# Side-chain swaps in a minibinder against a lipoprotein

Target lipoprotein: MNRKVSQIICTVIMVLMLVSCKNAKQKLQEYVITYNSTAANFKAEDVTLTTARGYINDDKIELRFETNLGQNAANKAKAESSFPKLLKEMINKDQIPKQLVEEGVQFDTYFLADDNTVFVKQIINKESLAELLK

Starting 65-residue minibinder: SPEHFFQMLLEKYKSLLKEIEKRKEELKGASGREGLVVQAELDLAQYQAEQTYIIIVLFHKFFFN

The site ran from a largely hydrophobic helical stretch of the target (Gln7 to Leu18), along a more polar helical surface (Lys25 to Ala40), to a strand (Leu49 to Arg53) and nearby Ile56. The binder lay against it mainly through helix 2, with Phe5 contributing from helix 1.

All structures and effects on binding were computed, and none was tested experimentally. Each variant was built from and compared with the baseline, the best design up to that point.

## L36I

Binder Leu36, in helix 2, rested against target Asn36 and Thr51. With isoleucine there, predicted affinity fell far below that of the starting design. The variant could not be placed reliably on the target. Isoleucine branches closer to the backbone than leucine, so shape probably mattered as well as hydrophobicity.

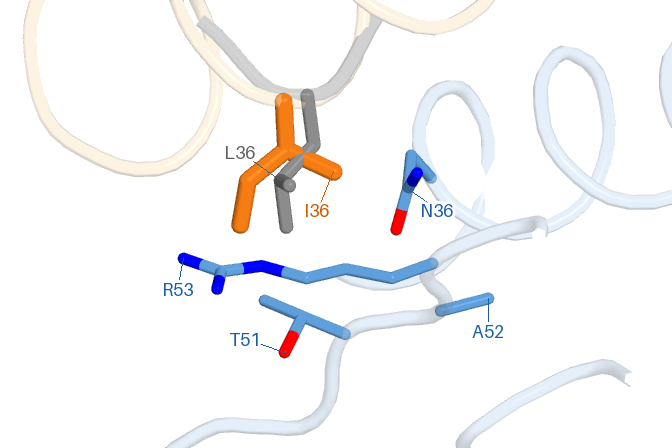
L36I beside target Asn36, Thr51 and Arg53, with the old side chain gray, the new one orange and target residues blue. Dashes in these pictures mark polar contacts in a single prediction; the text counts only contacts that most of the models share.

## Q51M+F59K+F63S

Further along helix 2, Gln51 had no steady partner, while Phe59 touched target Thr11 and Phe63 touched Gln7 and Thr11. In this variant, modeled recognition of the target was far poorer than in the baseline. No dependable complex emerged. Replacing two aromatic rings with polar groups may have weakened packing, but the three swaps were not separated.

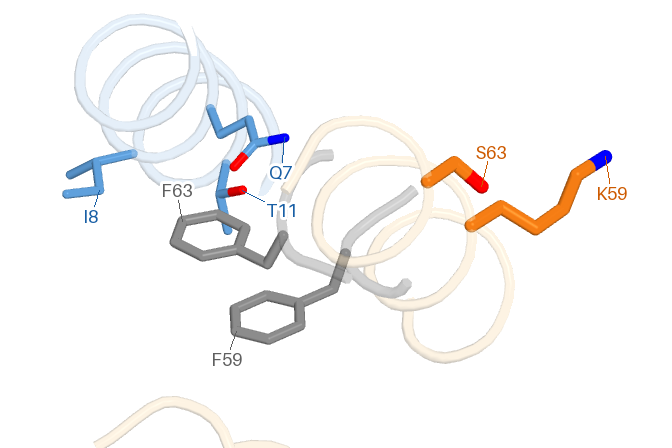
F59K and F63S near target Gln7, Ile8 and Thr11, overlaid on the baseline pose.

## L44V

Binder Leu44 lay against target Gln26 and Gln29, midway along the interface. The predicted effect of valine was a large reduction in binding. The binding mode became uncertain. Valine is shorter and less favorable in a helix, and may have failed to reach the two glutamines.

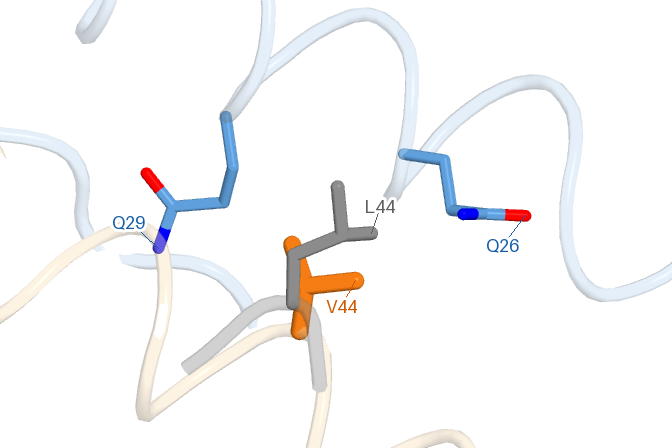
L44V with target Gln26 and Gln29.

## V37I

Binder Val37, in helix 2, touched target Asn36. The computed outcome of swapping it for isoleucine was positive for binding, and V37I entered the baseline. Ile37 kept the Asn36 contact and also reached target Ser37, suggesting that its extra carbon covered surface that valine had left open.

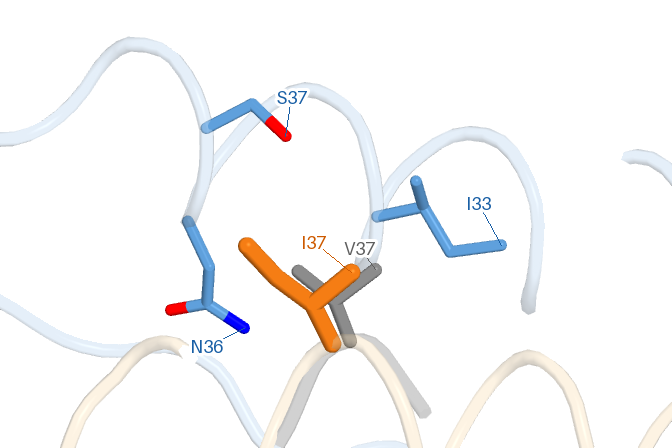
V37I with target Ile33, Asn36 and Ser37.

## R33M+I37Y+Y47F

In the baseline, binder Arg33 touched target Asn36 and Ala39, Ile37 touched Asn36 and Ser37, and Tyr47 touched Lys22, Lys25 and Ile56. Estimated affinity showed a steep decline after the three swaps. There was no trustworthy pose to inspect. Lost charge at 33, crowding at 37 or the missing hydroxyl at 47 could each have contributed.

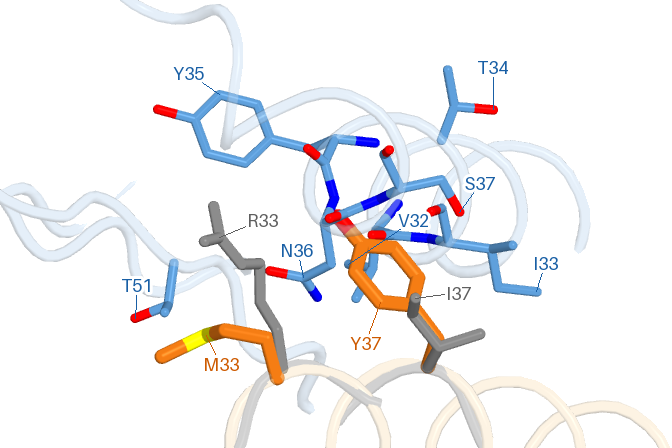
R33M and I37Y overlaid on the baseline pose, near target Val32 to Ser37 and Thr51.

## Q39E

Binder Gln39, in helix 2, made no lasting contact with the target. With glutamate in its place, predicted affinity improved, and Q39E joined V37I in the baseline. Glu39 formed a salt bridge with target Arg53, the likely source of the gain, since the swap added charge with little change in size. Elsewhere, binder Leu9 met target Leu18, and binder Asp43 and Tyr47 gained hydrogen bonds to target Gln29 and Asn23, respectively.

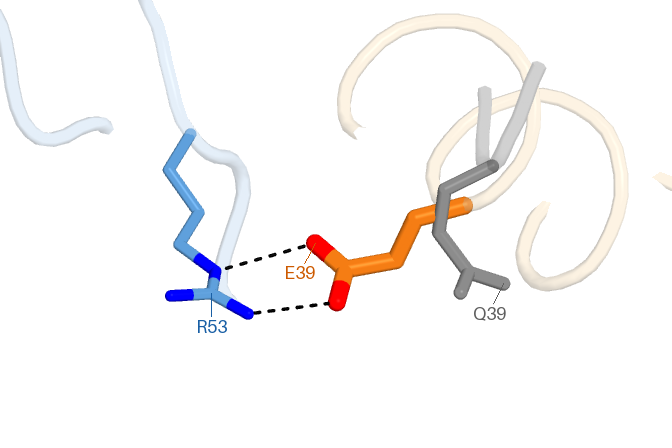
Q39E with target Arg53.

## A40Y

Binder Ala40 sat against the hydrophobic pair of target Val32 and Ile33. Following the swap to tyrosine, modeled affinity decreased sharply. The binder no longer had a well-defined placement, probably because a space suited to a methyl group could not accept an aromatic ring.

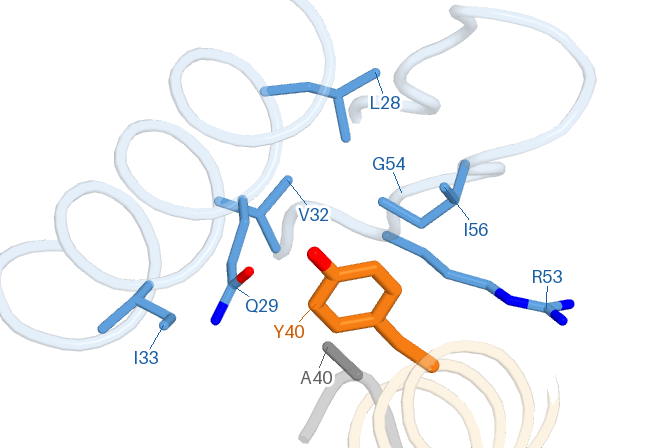
A40Y among target residues including Gln29, Val32, Ile33 and Ile56.

## F5W+L36R+Y47N

Binder Phe5 touched target Thr11, Met14, Val15 and Leu18, while Leu36 now lay against Thr51 and Arg53. Binder Tyr47 hydrogen-bonded to target Asn23 and also touched Lys25, Gln26 and Ile56. Predicted recognition was much poorer in the triple variant. Its contacts could not be assigned with confidence. Arginine at 36 may have been repelled by target Arg53, although the larger ring at 5 or the lost ring at 47 could also have been responsible.

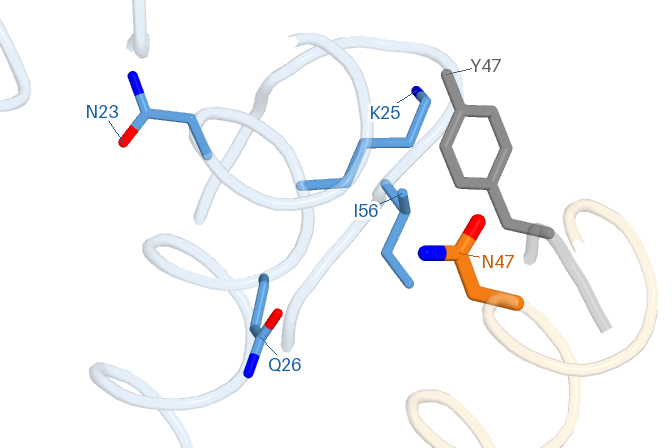
Y47N with target Asn23, Lys25, Gln26 and Ile56.

## T52V

Binder Thr52, in helix 2, had no regular partner on the target. The computed effect of valine was neutral, and the baseline stood. Val52 also stayed out of the interface, which may explain why losing the hydroxyl mattered little, even though some packing by binder Phe5, Leu9 and Tyr47 lapsed.

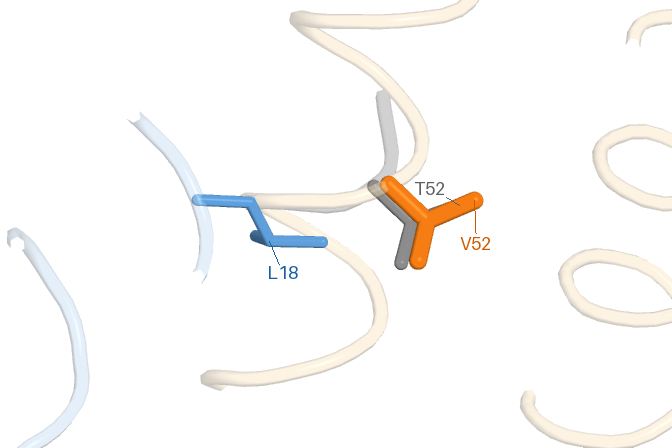
T52V with target Leu18.

## E39Q+E41K+V57I

Binder Glu39 paired with target Arg53, Glu41 touched target Ile33, and Val57 had no steady contact. Together, the swaps were flat for computed binding and were not retained. The salt bridge disappeared, as did the hydrogen bond from binder Asp43 to target Gln29. Lys41 still touched Ile33, and Ile57 found no partner. Since glutamate at 39 had helped on its own, another swap, perhaps E41K, may have offset its removal.

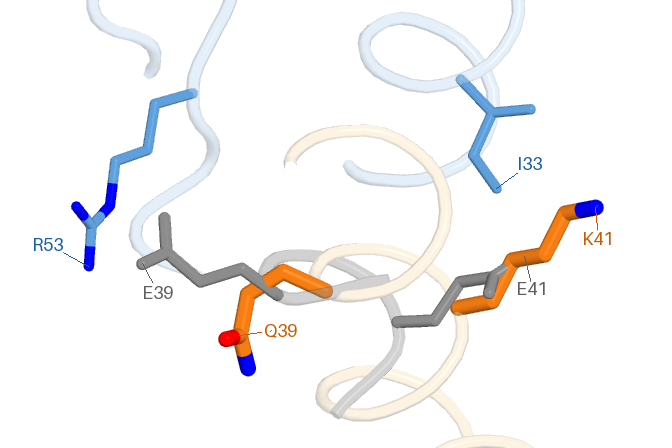
E41K and E39Q with target Ile33 and Arg53.

## L36D

Binder Leu36 covered Thr51 and Arg53 on the target's strand. With aspartate there, the affinity estimate showed a large decline. Asp36 did form a salt bridge with Arg53, but the leucine's packing was gone, and helix 1 lost contacts with target Met14 and Leu18. A charge pair apparently could not replace a fitted nonpolar side chain here.

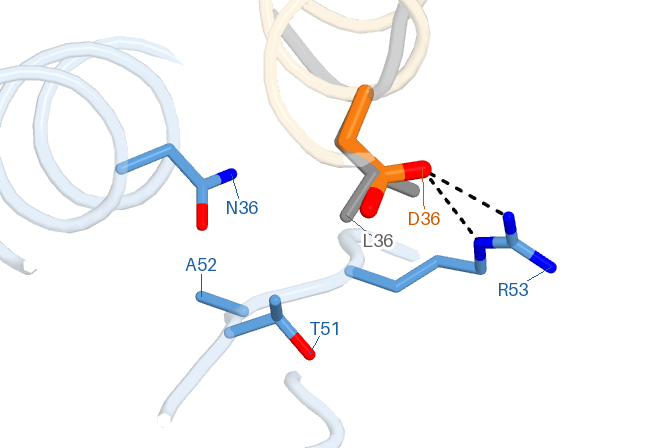
L36D with target Asn36, Thr51, Ala52 and Arg53.

## L58F

Binder Leu58, late in helix 2, only grazed target Met14. Predicted affinity was unaltered by phenylalanine, so leucine stayed. The ring made equally marginal contact with Met14, suggesting that its added bulk buried little more of the target.

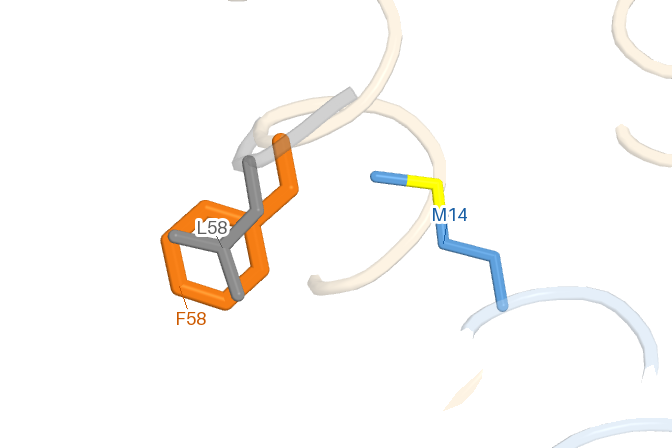
L58F with target Met14.

## Q7F+I37A+E39Q

Binder Gln7, in helix 1, had no persistent contact, whereas Ile37 touched target Asn36 and Ser37 and Glu39 paired with Arg53. Following these swaps, expected affinity decreased greatly. Phe7 found no partner, Ala37 merely brushed target Ile33 and Asn36, and the salt bridge was lost along with hydrogen bonds to target Gln29 and Asn23. The combined losses at 37 and 39 were the likely cause, though their shares were unresolved.

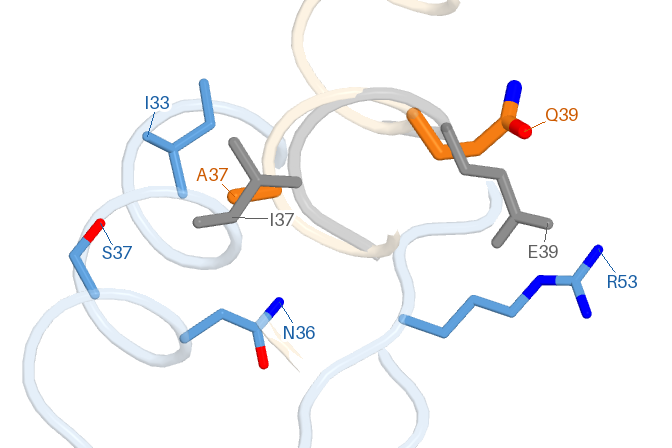
I37A and E39Q with target Ile33, Asn36, Ser37 and Arg53.

## I37E

Binder Ile37, lying against target Asn36 and Ser37, was next swapped alone for glutamate. The modeled effect was a reduction in binding. Glu37 kept both contacts and added a hydrogen bond to the Ser37 backbone, but this perhaps did not repay the cost of partly burying a charge.

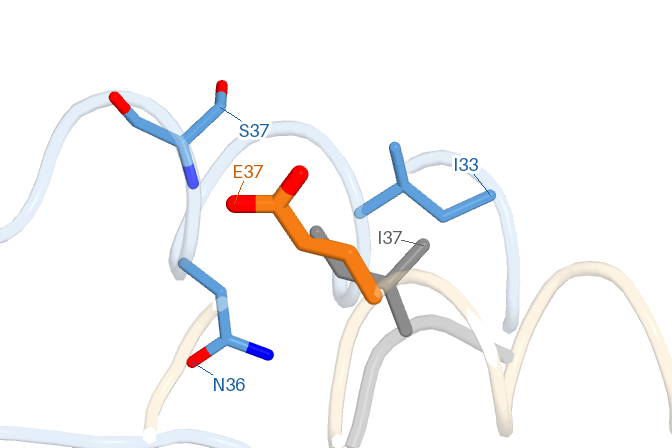
I37E with target Ile33, Asn36 and Ser37.

## F63N

Near the binder's C-terminus, Phe63 touched target Gln7 and Cys10. With asparagine, computed binding stayed level, and the swap was not kept. Asn63 hydrogen-bonded to target Thr11, and binder Pro2 and Phe59 gained packing while helix 1 lost it at target Met14 and Leu18. These changes may have balanced out.

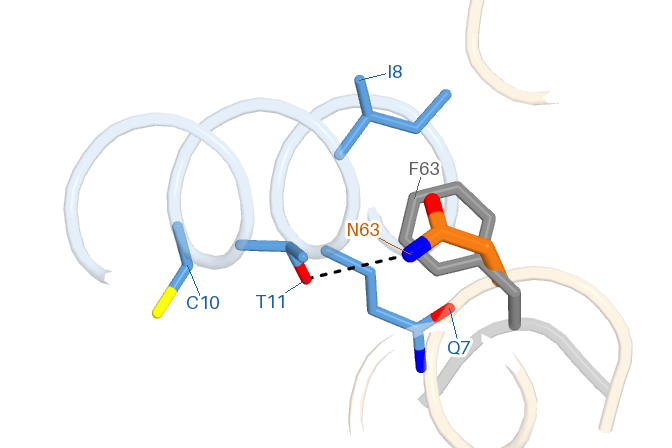
F63N with target Gln7, Ile8, Cys10 and Thr11.

## L9R

Binder Leu9, in helix 1, touched target Leu18. With arginine, predicted affinity showed no real departure from the baseline, which remained in place. Arg9 made no steady contact, and binder Phe5 lost its packing against target Met14 and Leu18, so these helix 1 contacts seemed to contribute little.

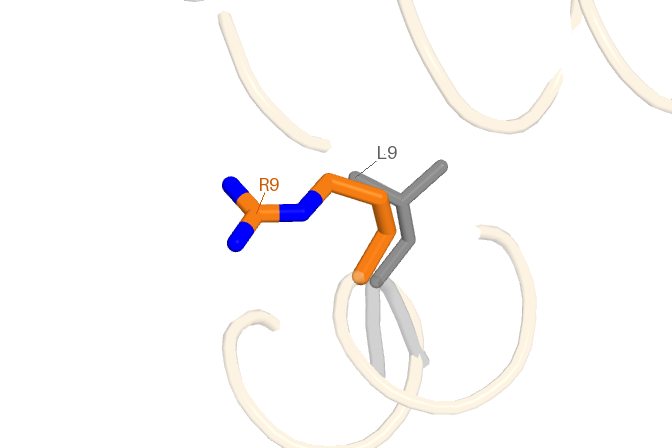
L9R, with the baseline binder overlaid on the variant's pose.

## E41K+D43S+F62A

Along helix 2, Glu41 touched target Ile33, Asp43 hydrogen-bonded to target Gln29, and Phe62 touched target Cys10. Modeled affinity improved, and all three swaps were carried forward. Lys41 kept the Ile33 contact, Ser43 kept the hydrogen bond, and Ala62 met target Gln7. Binder Leu58 and Phe59 settled against target Met14 and Thr11, while helix 1 lost contacts with Met14 and Leu18. A smaller residue at 62 may have let helix 2 sit closer, and removing two acidic groups may have suited a surface bearing target Glu30, but no swap was tested alone.

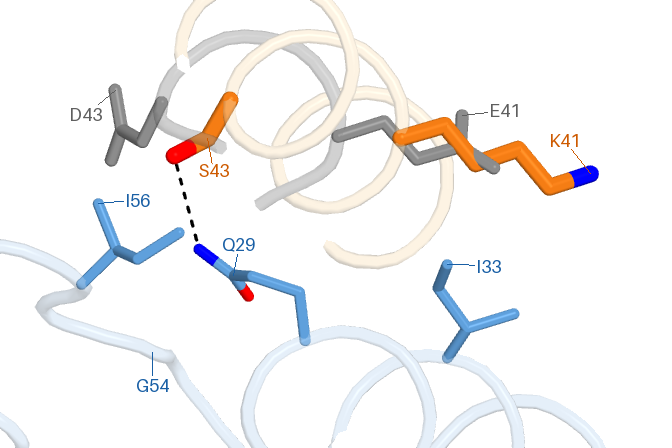
D43S and E41K with target Gln29, Ile33, Gly54 and Ile56.

## E39L

Binder Glu39 still formed its salt bridge with target Arg53. With leucine there, predicted affinity was severely compromised, and glutamate was retained. No convincing bound arrangement was found. Leucine cannot pair with arginine, but glutamine had been tolerated without a salt bridge, so a nonpolar group in this polar setting probably carried a further cost.

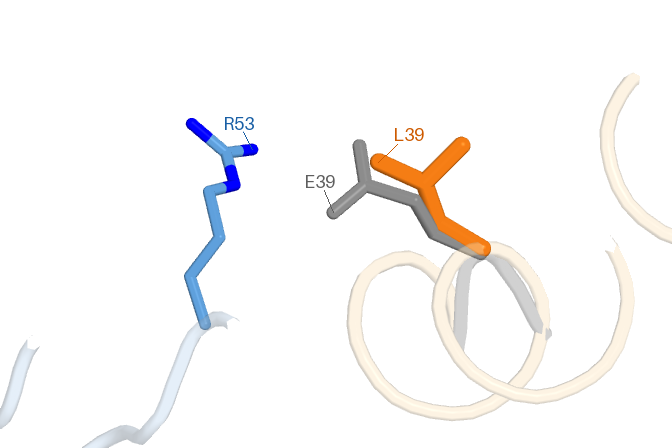
E39L near target Arg53, overlaid on the baseline pose.

## The resulting design

The best design overall carried V37I+Q39E+E41K+D43S+F62A. It was predicted to bind far better than the start, through a confidently modeled interface along helix 2.

Final sequence: SPEHFFQMLLEKYKSLLKEIEKRKEELKGASGREGLIVEAKLSLAQYQAEQTYIIIVLFHKAFFN

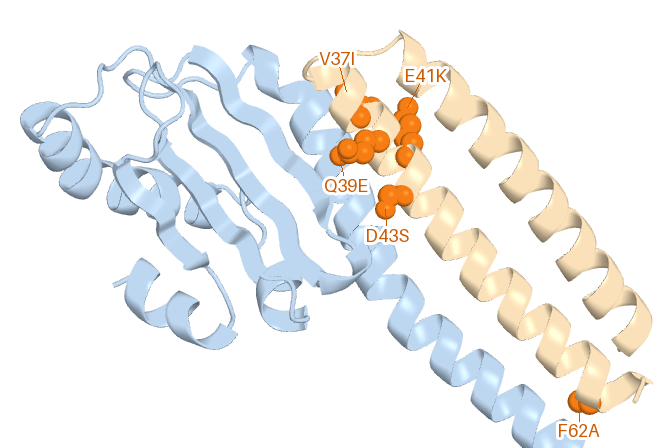
The final complex, with the target pale blue, the binder pale orange and side chains that differ from the start as orange spheres.

## What the predictions favored

The predictions favored a long helix with closely fitted nonpolar side chains: binder Leu36 against target Thr51 and Arg53, Ile37 against Asn36 and Ser37, Ala40 against Val32 and Ile33, and Leu44 against Gln26 and Gln29. Beside them, glutamate was preferred at binder position 39, where it paired with target Arg53.

Binder Arg33, Tyr47 and Phe59 also lined the interface, but were changed only in combinations, and Ile55 was never varied, so their individual needs remained open. Lys41, Ser43 and Ala62 were favored as a set. Binder positions 9, 52, 58 and 63 each tolerated the single swap tried.

The swaps to avoid, by these predictions, were isoleucine or aspartate at binder position 36, glutamate at 37, leucine at 39, a large ring at 40 and the shorter valine at 44. At 36 and 37, a new salt bridge or hydrogen bond did not make up for losing a well-fitted hydrophobic side chain.